# Nanobody variants against a RelE/StbE family toxin

The target was an addiction module toxin of the RelE/StbE family, from the Terrabacteria group.

Target sequence: MDYKIEFSKKAKKQFKSLPKLFQERLAPQINALASNPRPRGSIQLSGVEEDVYRIRVGDYRIVYEIYDKILLVWIIEMGHRREVYRKK

Starting nanobody, numbered sequentially along the chain: QVQLQESGGGLVQAGGSLTLSCAVSGLTSDLGTGGWFRQAPGKEREFVAAINLKYGITYYTDSVKGRFTISRDNAKNTVFLQMNSLKPEDTAVYYCAAARRYNPERLRRPSNVDYWGQGTQVTVSS

Folding the sequences together gives this model.
């Protein structure tokens, strides 16, 4: 386990607001980023968001930044796919 | 939601020093980095320095290394730029910048900046 996982205040609030069942489902996937920050199925967001990745767990997305120089994974935000649809 | 207010600009002779301040207000909890850009007359806005607000890790453009120091005071939500050994080519409008990004090296690209200040003039006379 080489990377430290830290949450933005936004992401921490988003996680805490999820039903317990979803917290229990998401937590192992987030913790696994510590040993493999670029897992199979991760998507790098291109362009102005270099070193920013998205993973999916069911209908949820987790957006995070990898800062390799200090072995840090920074969880930027998370949300349900339907919520992204509503932002329009 | 986030506002940036620069201060500390002015006129100074070459070889002199100035300290710029950037007061950060509003919903600051999402910010990961602060920084400074500058724009000289007839030139594009260019990156000067950035700092990771949590760990204090810094990144500088080459022309200011050893002369400028970026710092922050999280209790006051303020980012500083100490400018020493000023040269006429440092004359520019200096803009405070802030972003949700955590890696200060990525702030070198203006497109990664989420919030800009209005700018403060620094003029270095020969």
């Amino acid at each position: 386990m080489d990377y430290k996982i830290e949450f933005s205040k936004k992401a921490k609030k988003q996680f805490k607001s999820l039903p317990k069942l979803f917290q229990e489902r998401l937590a192992p996937q987030i913790n696994a980023l510590a040993s493999n920050p670029r897992p199979r199925g991760s998507i790098q967001l291109s362009g102005v968001e270099e070193d920013v990745y998205r993973i999916r767990v069911g209908d949820y997305r987790i957006v995070y930044e990898i800062y390799d120089k200090i072995l840090l994974v920074w969880i930027i935000e998370m949300g349900h796919r339907r919520e992204v649809y509503r932002k329009k | 939601q986030v506002q940036l207010q620069e201060s500390g600009g002015g006129l100074v002779q070459a070889g002199g020093s100035l300290t710029l301040s950037c007061a950060v207000s509003g919903l600051t909890s999402d910010l990961g980095t602060g920084g400074w850009f500058r724009q000289a007359p007839g030139k594009e806005r260019e990156f000067v320095a950035a700092i990771n607000l949590k760990y204090g890790i810094t990144y500088y453009t080459d022309s200011v290394k050893g002369r400028f120091t970026i710092s922050r005071d999280n209790a006051k939500n303020t980012v500083f730029l100490q400018m020493n050994s000023l040269k006429p080519e440092d004359t520019a409008v200096y803009y405070c910048a802030a972003a949700r990004r955590y890696n200060p090296e990525r702030l070198r690209r203006p497109s990664n900046v989420d919030y800009w200040g209005q700018g403060t003039q620094v003029t270095v006379s020969s």

All structures and binding outcomes here come from computational prediction, and none was measured.

## CDR3 and the target's acidic patch

The first variant, Arg106→Tyr in the binder's CDR3, was predicted to destabilize the complex relative to the starting design, which served as the reference. Arg106 had formed a salt bridge with Asp51, in a target loop. A neutral tyrosine cannot supply that charge pairing, a possible cause of the decline, although the variant could not be placed reliably enough to read its contacts.

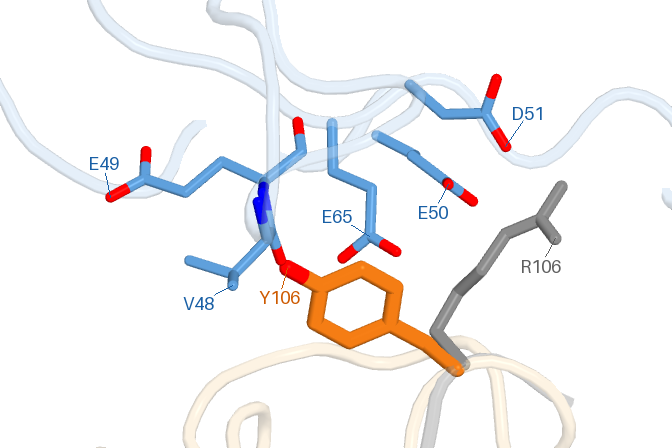
Arg106→Tyr, overlaid on the reference pose near target Glu50, Asp51 and Glu65, with the old side chain in gray, the new one in orange and target residues in blue. These views use one predicted model apiece and draw its polar contacts as dashes; the text counts only contacts that most of the models share.

Arg101→Lys, also in CDR3, was expected to give a weaker binder. The arginine had made a salt bridge with target Glu65, lain against Val52 and Glu65, and hydrogen-bonded to the backbone of Glu50. Lysine keeps the charge but lacks the broad guanidinium group that can engage several partners at once. Charge alone therefore seemed insufficient, though the variant's binding mode was uncertain.

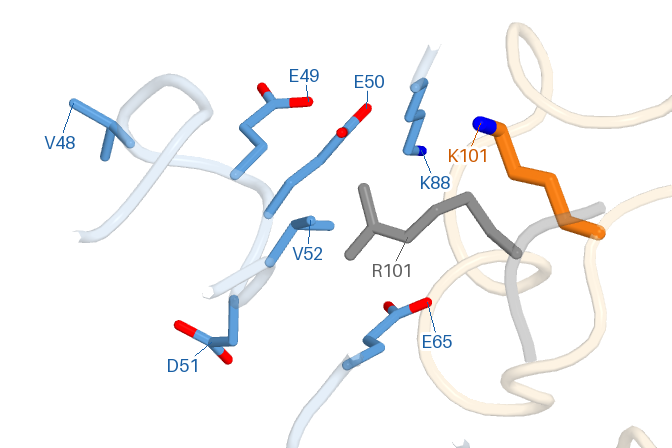
Arg101→Lys among target Glu50, Asp51, Val52 and Glu65.

For Ile57→Ser + Arg106→Pro, the predicted effect was negative. Binder Ile57, in CDR2, had rested against Ile70 in a target loop, and serine offers little nonpolar surface for such a contact. Proline at 106 cannot pair with target Asp51 and also restricts the backbone. No dependable pose emerged, and either substitution could have been responsible.

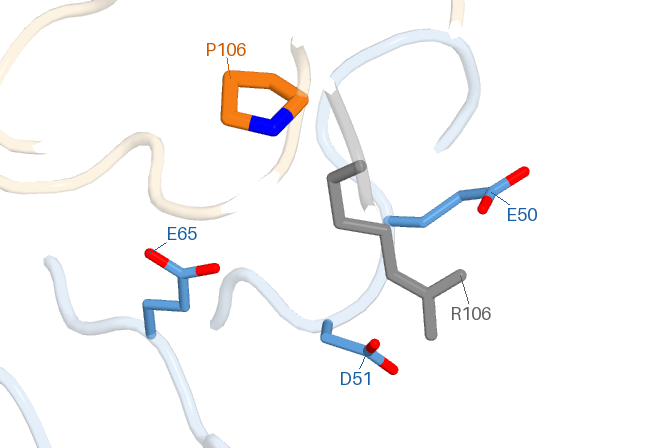
Arg106→Pro, overlaid on the reference pose near target Glu50, Asp51 and Glu65.

## CDR3 along the target's strands

Arg100→Asn was predicted to stabilize the complex. In CDR3, Arg100 had sat close to Lys10 of a target helix, bringing like charges together. The neutral asparagine instead hydrogen-bonded to target Trp74 and the backbone of Ile76, and nestled against Ile76. Relief from repulsion and a good fit for the amide probably both helped. Elsewhere, binder Tyr55 gained contact with target Leu72, while binder Lys54 came near the like-charged target Lys4. This variant became the reference.

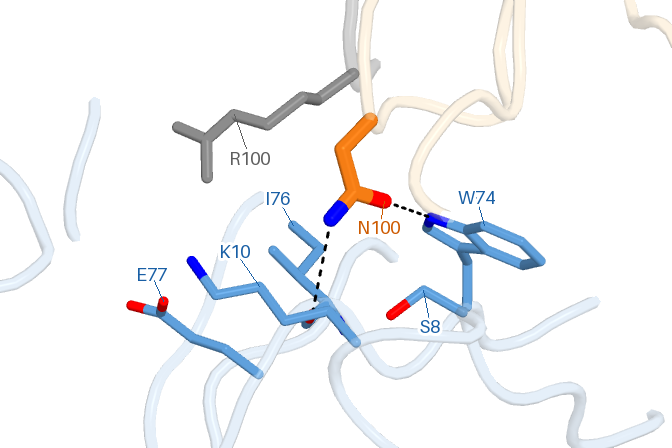
Arg100→Asn beside target Lys10, Trp74 and Ile76.

On the Asn100 background, Arg106→Tyr was again expected to make a weaker binder. Here the arginine had bridged to target Asp51, touched Glu49 and hydrogen-bonded to the Glu49 backbone. Tyrosine lay against Glu50 and Glu65 and bonded to the backbone of Asp51, while binder Arg101 lost its packing against Glu65. In this setting, the new contacts apparently did not make up for the lost ones.

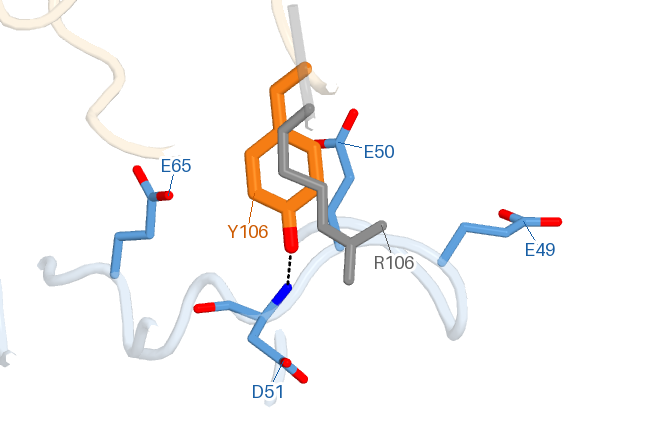
Arg106→Tyr with target Glu49, Glu50, Asp51 and Glu65.

The predicted effect of Tyr102→Met, in CDR3, was positive. Both residues made a backbone hydrogen bond to target Glu65 and covered Leu72 and Trp74 on the target's strands. Methionine gave up the tyrosine's hydrogen bond to target Glu6, and binder Tyr55 lost touch with Leu72. These losses do not explain the gain, but an aliphatic side chain may have fitted the hydrophobic surface better than a rigid ring. Met102 joined Asn100 in the reference.

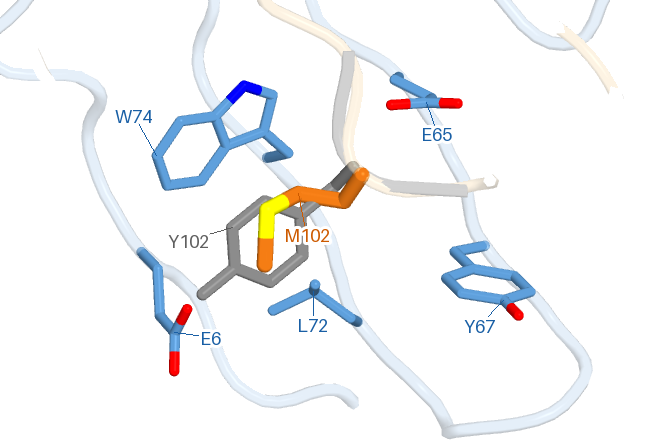
Tyr102→Met near target Glu6, Glu65, Leu72 and Trp74.

## CDR1, CDR3 and the lysine-rich helix

Asp30→Leu + Asn100→Arg was predicted to destabilize the complex severely. Binder Asp30, in CDR1, had lain against target Lys9, and leucine removed a negative charge from beside that basic helix. Arginine replaced the asparagine that had bonded to target Trp74 and Ile76, restoring a residue already disfavored at 100. With no trustworthy pose and a second substitution present, the leucine's share of the loss remained unknown.

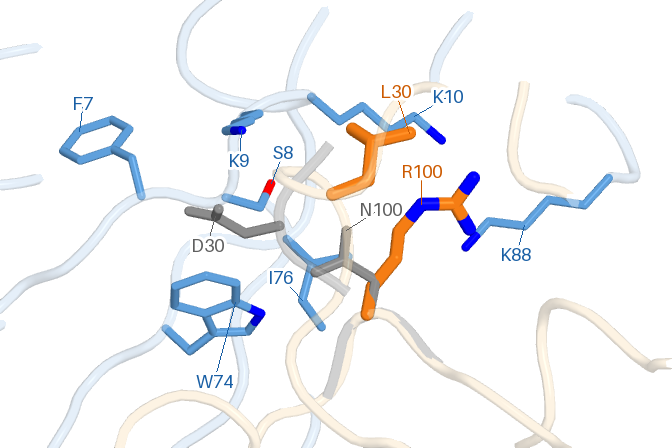
Asp30→Leu + Asn100→Arg, overlaid on the reference pose near target Lys9, Lys10, Trp74 and Ile76.

Asp30→Pro + Asn112→Gly was expected to yield a much weaker binder. It took away the aspartate beside target Lys9 and the CDR3 side chain that had hydrogen-bonded to target Glu50. Proline also stiffens a backbone and glycine loosens it, so either loop might have changed shape. The variant's placement was unresolved, and the substitutions could not be judged separately.

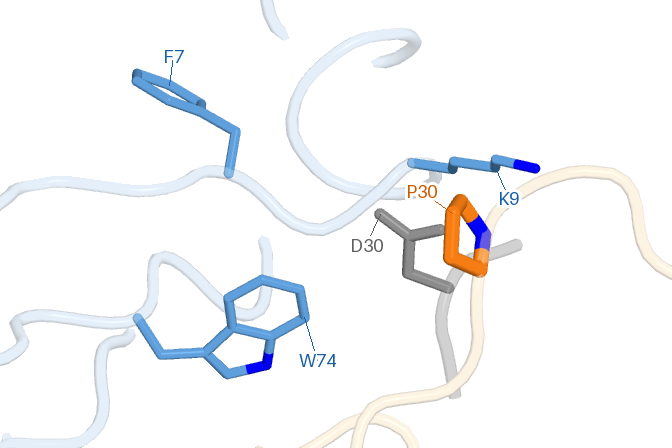
Asp30→Pro, overlaid on the reference pose near target Phe7, Lys9 and Trp74.

For Ser29→Tyr, in CDR1, the predicted effect was essentially neutral. The serine had only grazed target Lys9, and the larger tyrosine found no lasting partner. Position 29 appeared to lie at the rim of the interface, where extra bulk made little difference. The reference kept its serine.

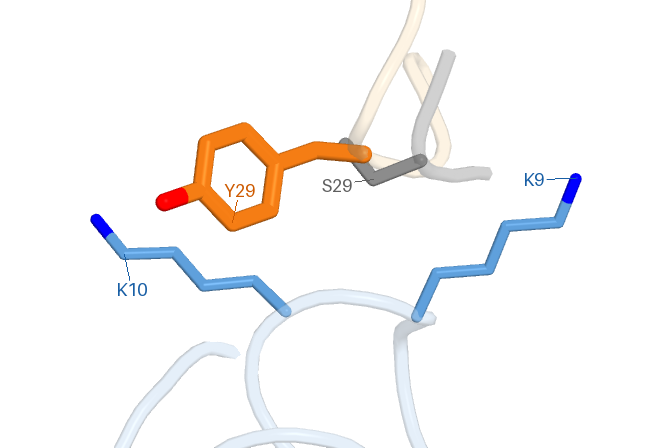
Ser29→Tyr near target Lys9 and Lys10.

## CDR3 around Glu50 and Glu65

Arg101→Tyr had a strongly negative predicted effect. The arginine had formed salt bridges with target Glu50 and Glu65 and pressed against Val52 and Glu65, whereas tyrosine merely brushed Glu65. Binder Asn100 also lost its hydrogen bonds to Trp74 and Ile76, and Arg106 its bridge to Asp51, although Asp30 gained a bond to the backbone of target Lys10. Together with the lysine result, this suggested that arginine's charge and shape at 101 helped seat the surrounding loop.

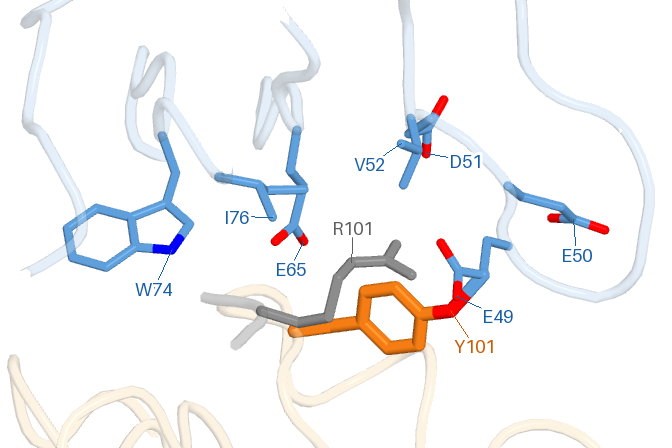
Arg101→Tyr among target Glu50, Val52, Glu65, Trp74 and Ile76.

Arg106→Tyr, now in the reference carrying Asn100 and Met102, was predicted to destabilize the complex. Tyrosine leaned on target Glu49 and Glu50 but reproduced neither the arginine's salt bridge to Asp51 nor its bond to the Glu49 backbone. Binder Asn100 lost its bond to the Ile76 backbone, while Asp30 gained one to the Lys10 backbone. The ring's packing seemed a poor exchange for those polar contacts in this background.

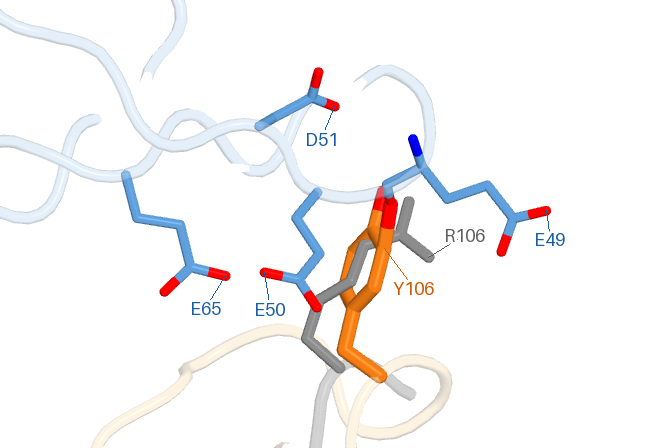
Arg106→Tyr beside target Glu49, Glu50 and Asp51.

Met102→Ile + Arg106→Tyr was expected to produce a stronger binder. Isoleucine kept the backbone bond to target Glu65 and the contacts with Leu72 and Trp74, and extended its packing to Glu65 and Tyr67. Tyr106 lay against target Glu49 and Glu50, this time preserving the bond to the Glu49 backbone. Binder Asp30 gained a backbone-to-backbone hydrogen bond with target Lys9, while Arg101 left Val52.

Because Tyr106 alone had been unfavorable in the same reference, the gain probably came from the branched isoleucine or from the way the two residues worked together. Ile102 was never tested alone. Both substitutions were carried into the new reference.

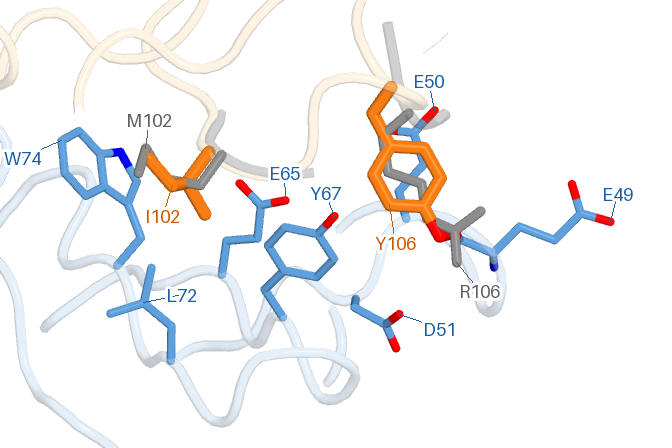
Met102→Ile + Arg106→Tyr with target Glu49, Glu50, Glu65, Tyr67, Leu72 and Trp74.

Tyr106→Ser was predicted to leave the stability of the complex about the same. Serine gave up the tyrosine's contacts with target Glu49 and Glu50 and hydrogen-bonded to Glu65 instead. Binder Asn112 gained a bond to Glu50, while Arg101 lost its salt bridge to Glu65 and Asp30 its contact with target Ser8. With Ile102 present, position 106 apparently did not need an aromatic ring. Tyr106 stayed in the reference.

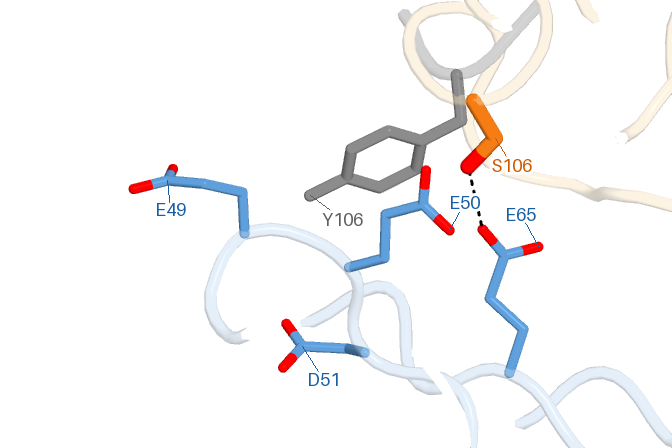
Tyr106→Ser near target Glu49, Glu50 and Glu65.

## The surface around Trp74 and Tyr67

Gly32→Ala, in CDR1, was expected to make a far weaker binder. Glycine had only just reached target Trp74, and alanine made firmer contact with it. However, binder Asp30 lost its packing against Ser8 and Lys9 and its backbone bond to Lys9, shifting toward Lys10. Binder Ser29 picked up contact with Lys9, and Arg101 with Val52. The added methyl group may have displaced CDR1, or the loop may have needed a backbone shape that favors glycine.

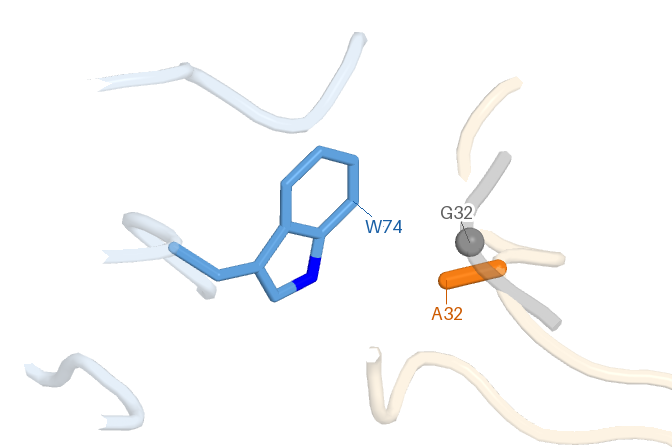
Gly32→Ala beside target Trp74.

The predicted effect of Asn103→Pro, in CDR3, was sharply negative. Asn103 had rested on target Tyr67 and used its backbone to hydrogen-bond with Glu65. Proline has no amide hydrogen to donate, and next to the binder's Pro104 it would tightly constrain the loop. Disrupted backbone pairing was a plausible cause, but the variant gave no reliable pose to confirm it.

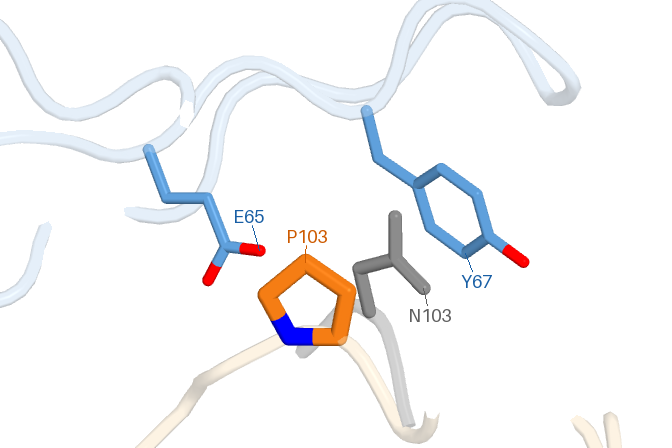
Asn103→Pro, overlaid on the reference pose near target Glu65 and Tyr67.

Asn100→Ser was predicted to destabilize the complex greatly. In this reference, the asparagine had hydrogen-bonded to target Ser8, Trp74 and the Ile76 backbone, and had also lain against Ile76. Serine managed only a bond from its backbone to Trp74. Binder Asp30 lost its contact with Ser8, its backbone bond to Lys9 and its salt bridge to Lys12. New contacts from binder Ser29, Asp30 and Arg101 to target Lys9, Lys10 and Val52, respectively, did not compensate. Avoiding a positive charge at 100 thus seemed insufficient without the amide's reach and hydrogen bonding.

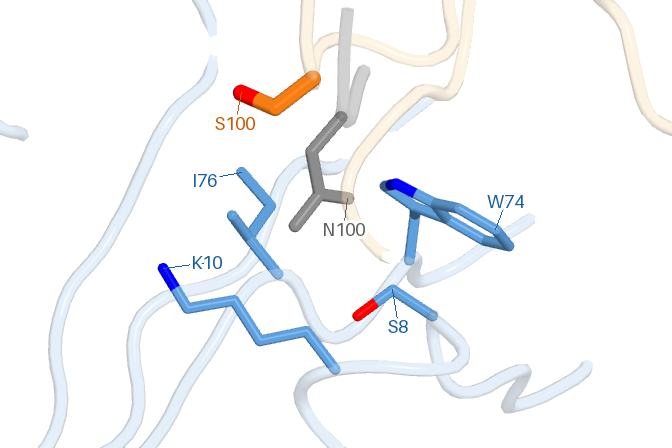
Asn100→Ser with target Ser8, Trp74 and Ile76.

Ile102→Lys + Tyr106→Arg was expected to give a substantially weaker binder. Lysine put a charge where isoleucine had fitted against target Glu65, Tyr67, Leu72 and Trp74, and arginine replaced the ring that had lain on Glu49 and Glu50. Since earlier references had accommodated Arg106, lysine on a largely hydrophobic surface was the likelier cause. That remained an inference, because the substitutions came together and the binding mode was uncertain.

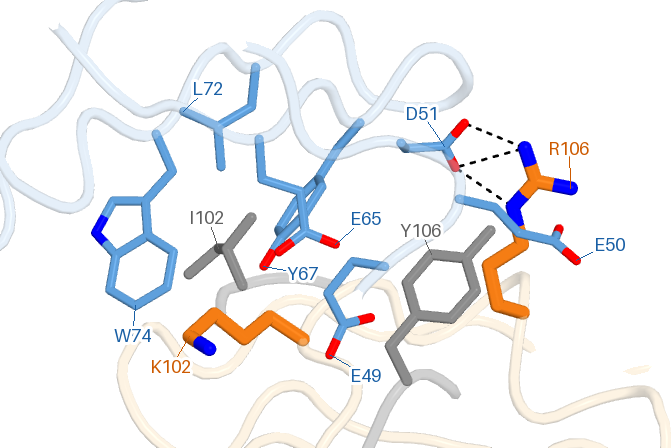
Ile102→Lys + Tyr106→Arg near target Glu49, Glu50, Glu65, Tyr67, Leu72 and Trp74.

## The resulting interface

The best design overall carried Arg100→Asn + Tyr102→Ile + Arg106→Tyr. It was expected to be a much stronger binder than the starting nanobody, and its interface was modelled with confidence.

Its sequence: QVQLQESGGGLVQAGGSLTLSCAVSGLTSDLGTGGWFRQAPGKEREFVAAINLKYGITYYTDSVKGRFTISRDNAKNTVFLQMNSLKPEDTAVYYCAAANRINPEYLRRPSNVDYWGQGTQVTVSS

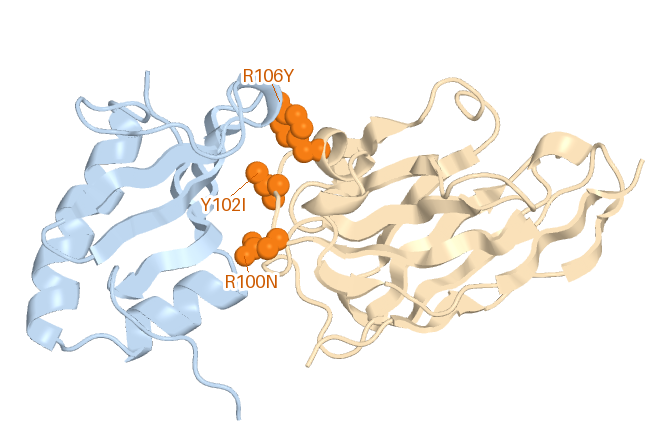
The final complex, with the target in pale blue, the binder in pale orange and the side chains that differ from the start as orange spheres.

The predictions favored an interface carried mainly by binder positions 100 to 103. Position 100 called for a neutral amide able to bond with target Ser8, Trp74 and Ile76, rather than arginine or the shorter serine. Position 101 called for arginine to pair with target Glu50 and Glu65, with neither lysine nor tyrosine an adequate substitute. At 102, the preference was for an aliphatic side chain over target Tyr67, Leu72 and Trp74, with isoleucine in the best combination and lysine probably unsuitable. The backbone at 102 and 103 bonded to Glu65, and proline at 103 was disfavored.

Position 106 depended on context: arginine was preferred to tyrosine before Ile102 arrived, and tyrosine and serine performed alike afterward. Binder Arg108 and Arg109 supplied further positive charge to the target's Glu49 and Glu50 patch, while in CDR2 Lys54 and Tyr55 engaged target Glu6, and Tyr55 and Ile57 covered Ile70. None of these supporting residues was tested individually.

In CDR1, position 29 tolerated bulk without benefit. The predictions favored keeping Asp30 against the target's basic helix, though it was only ever replaced alongside other substitutions, and keeping glycine at 32, where even a methyl group beside target Trp74 was costly.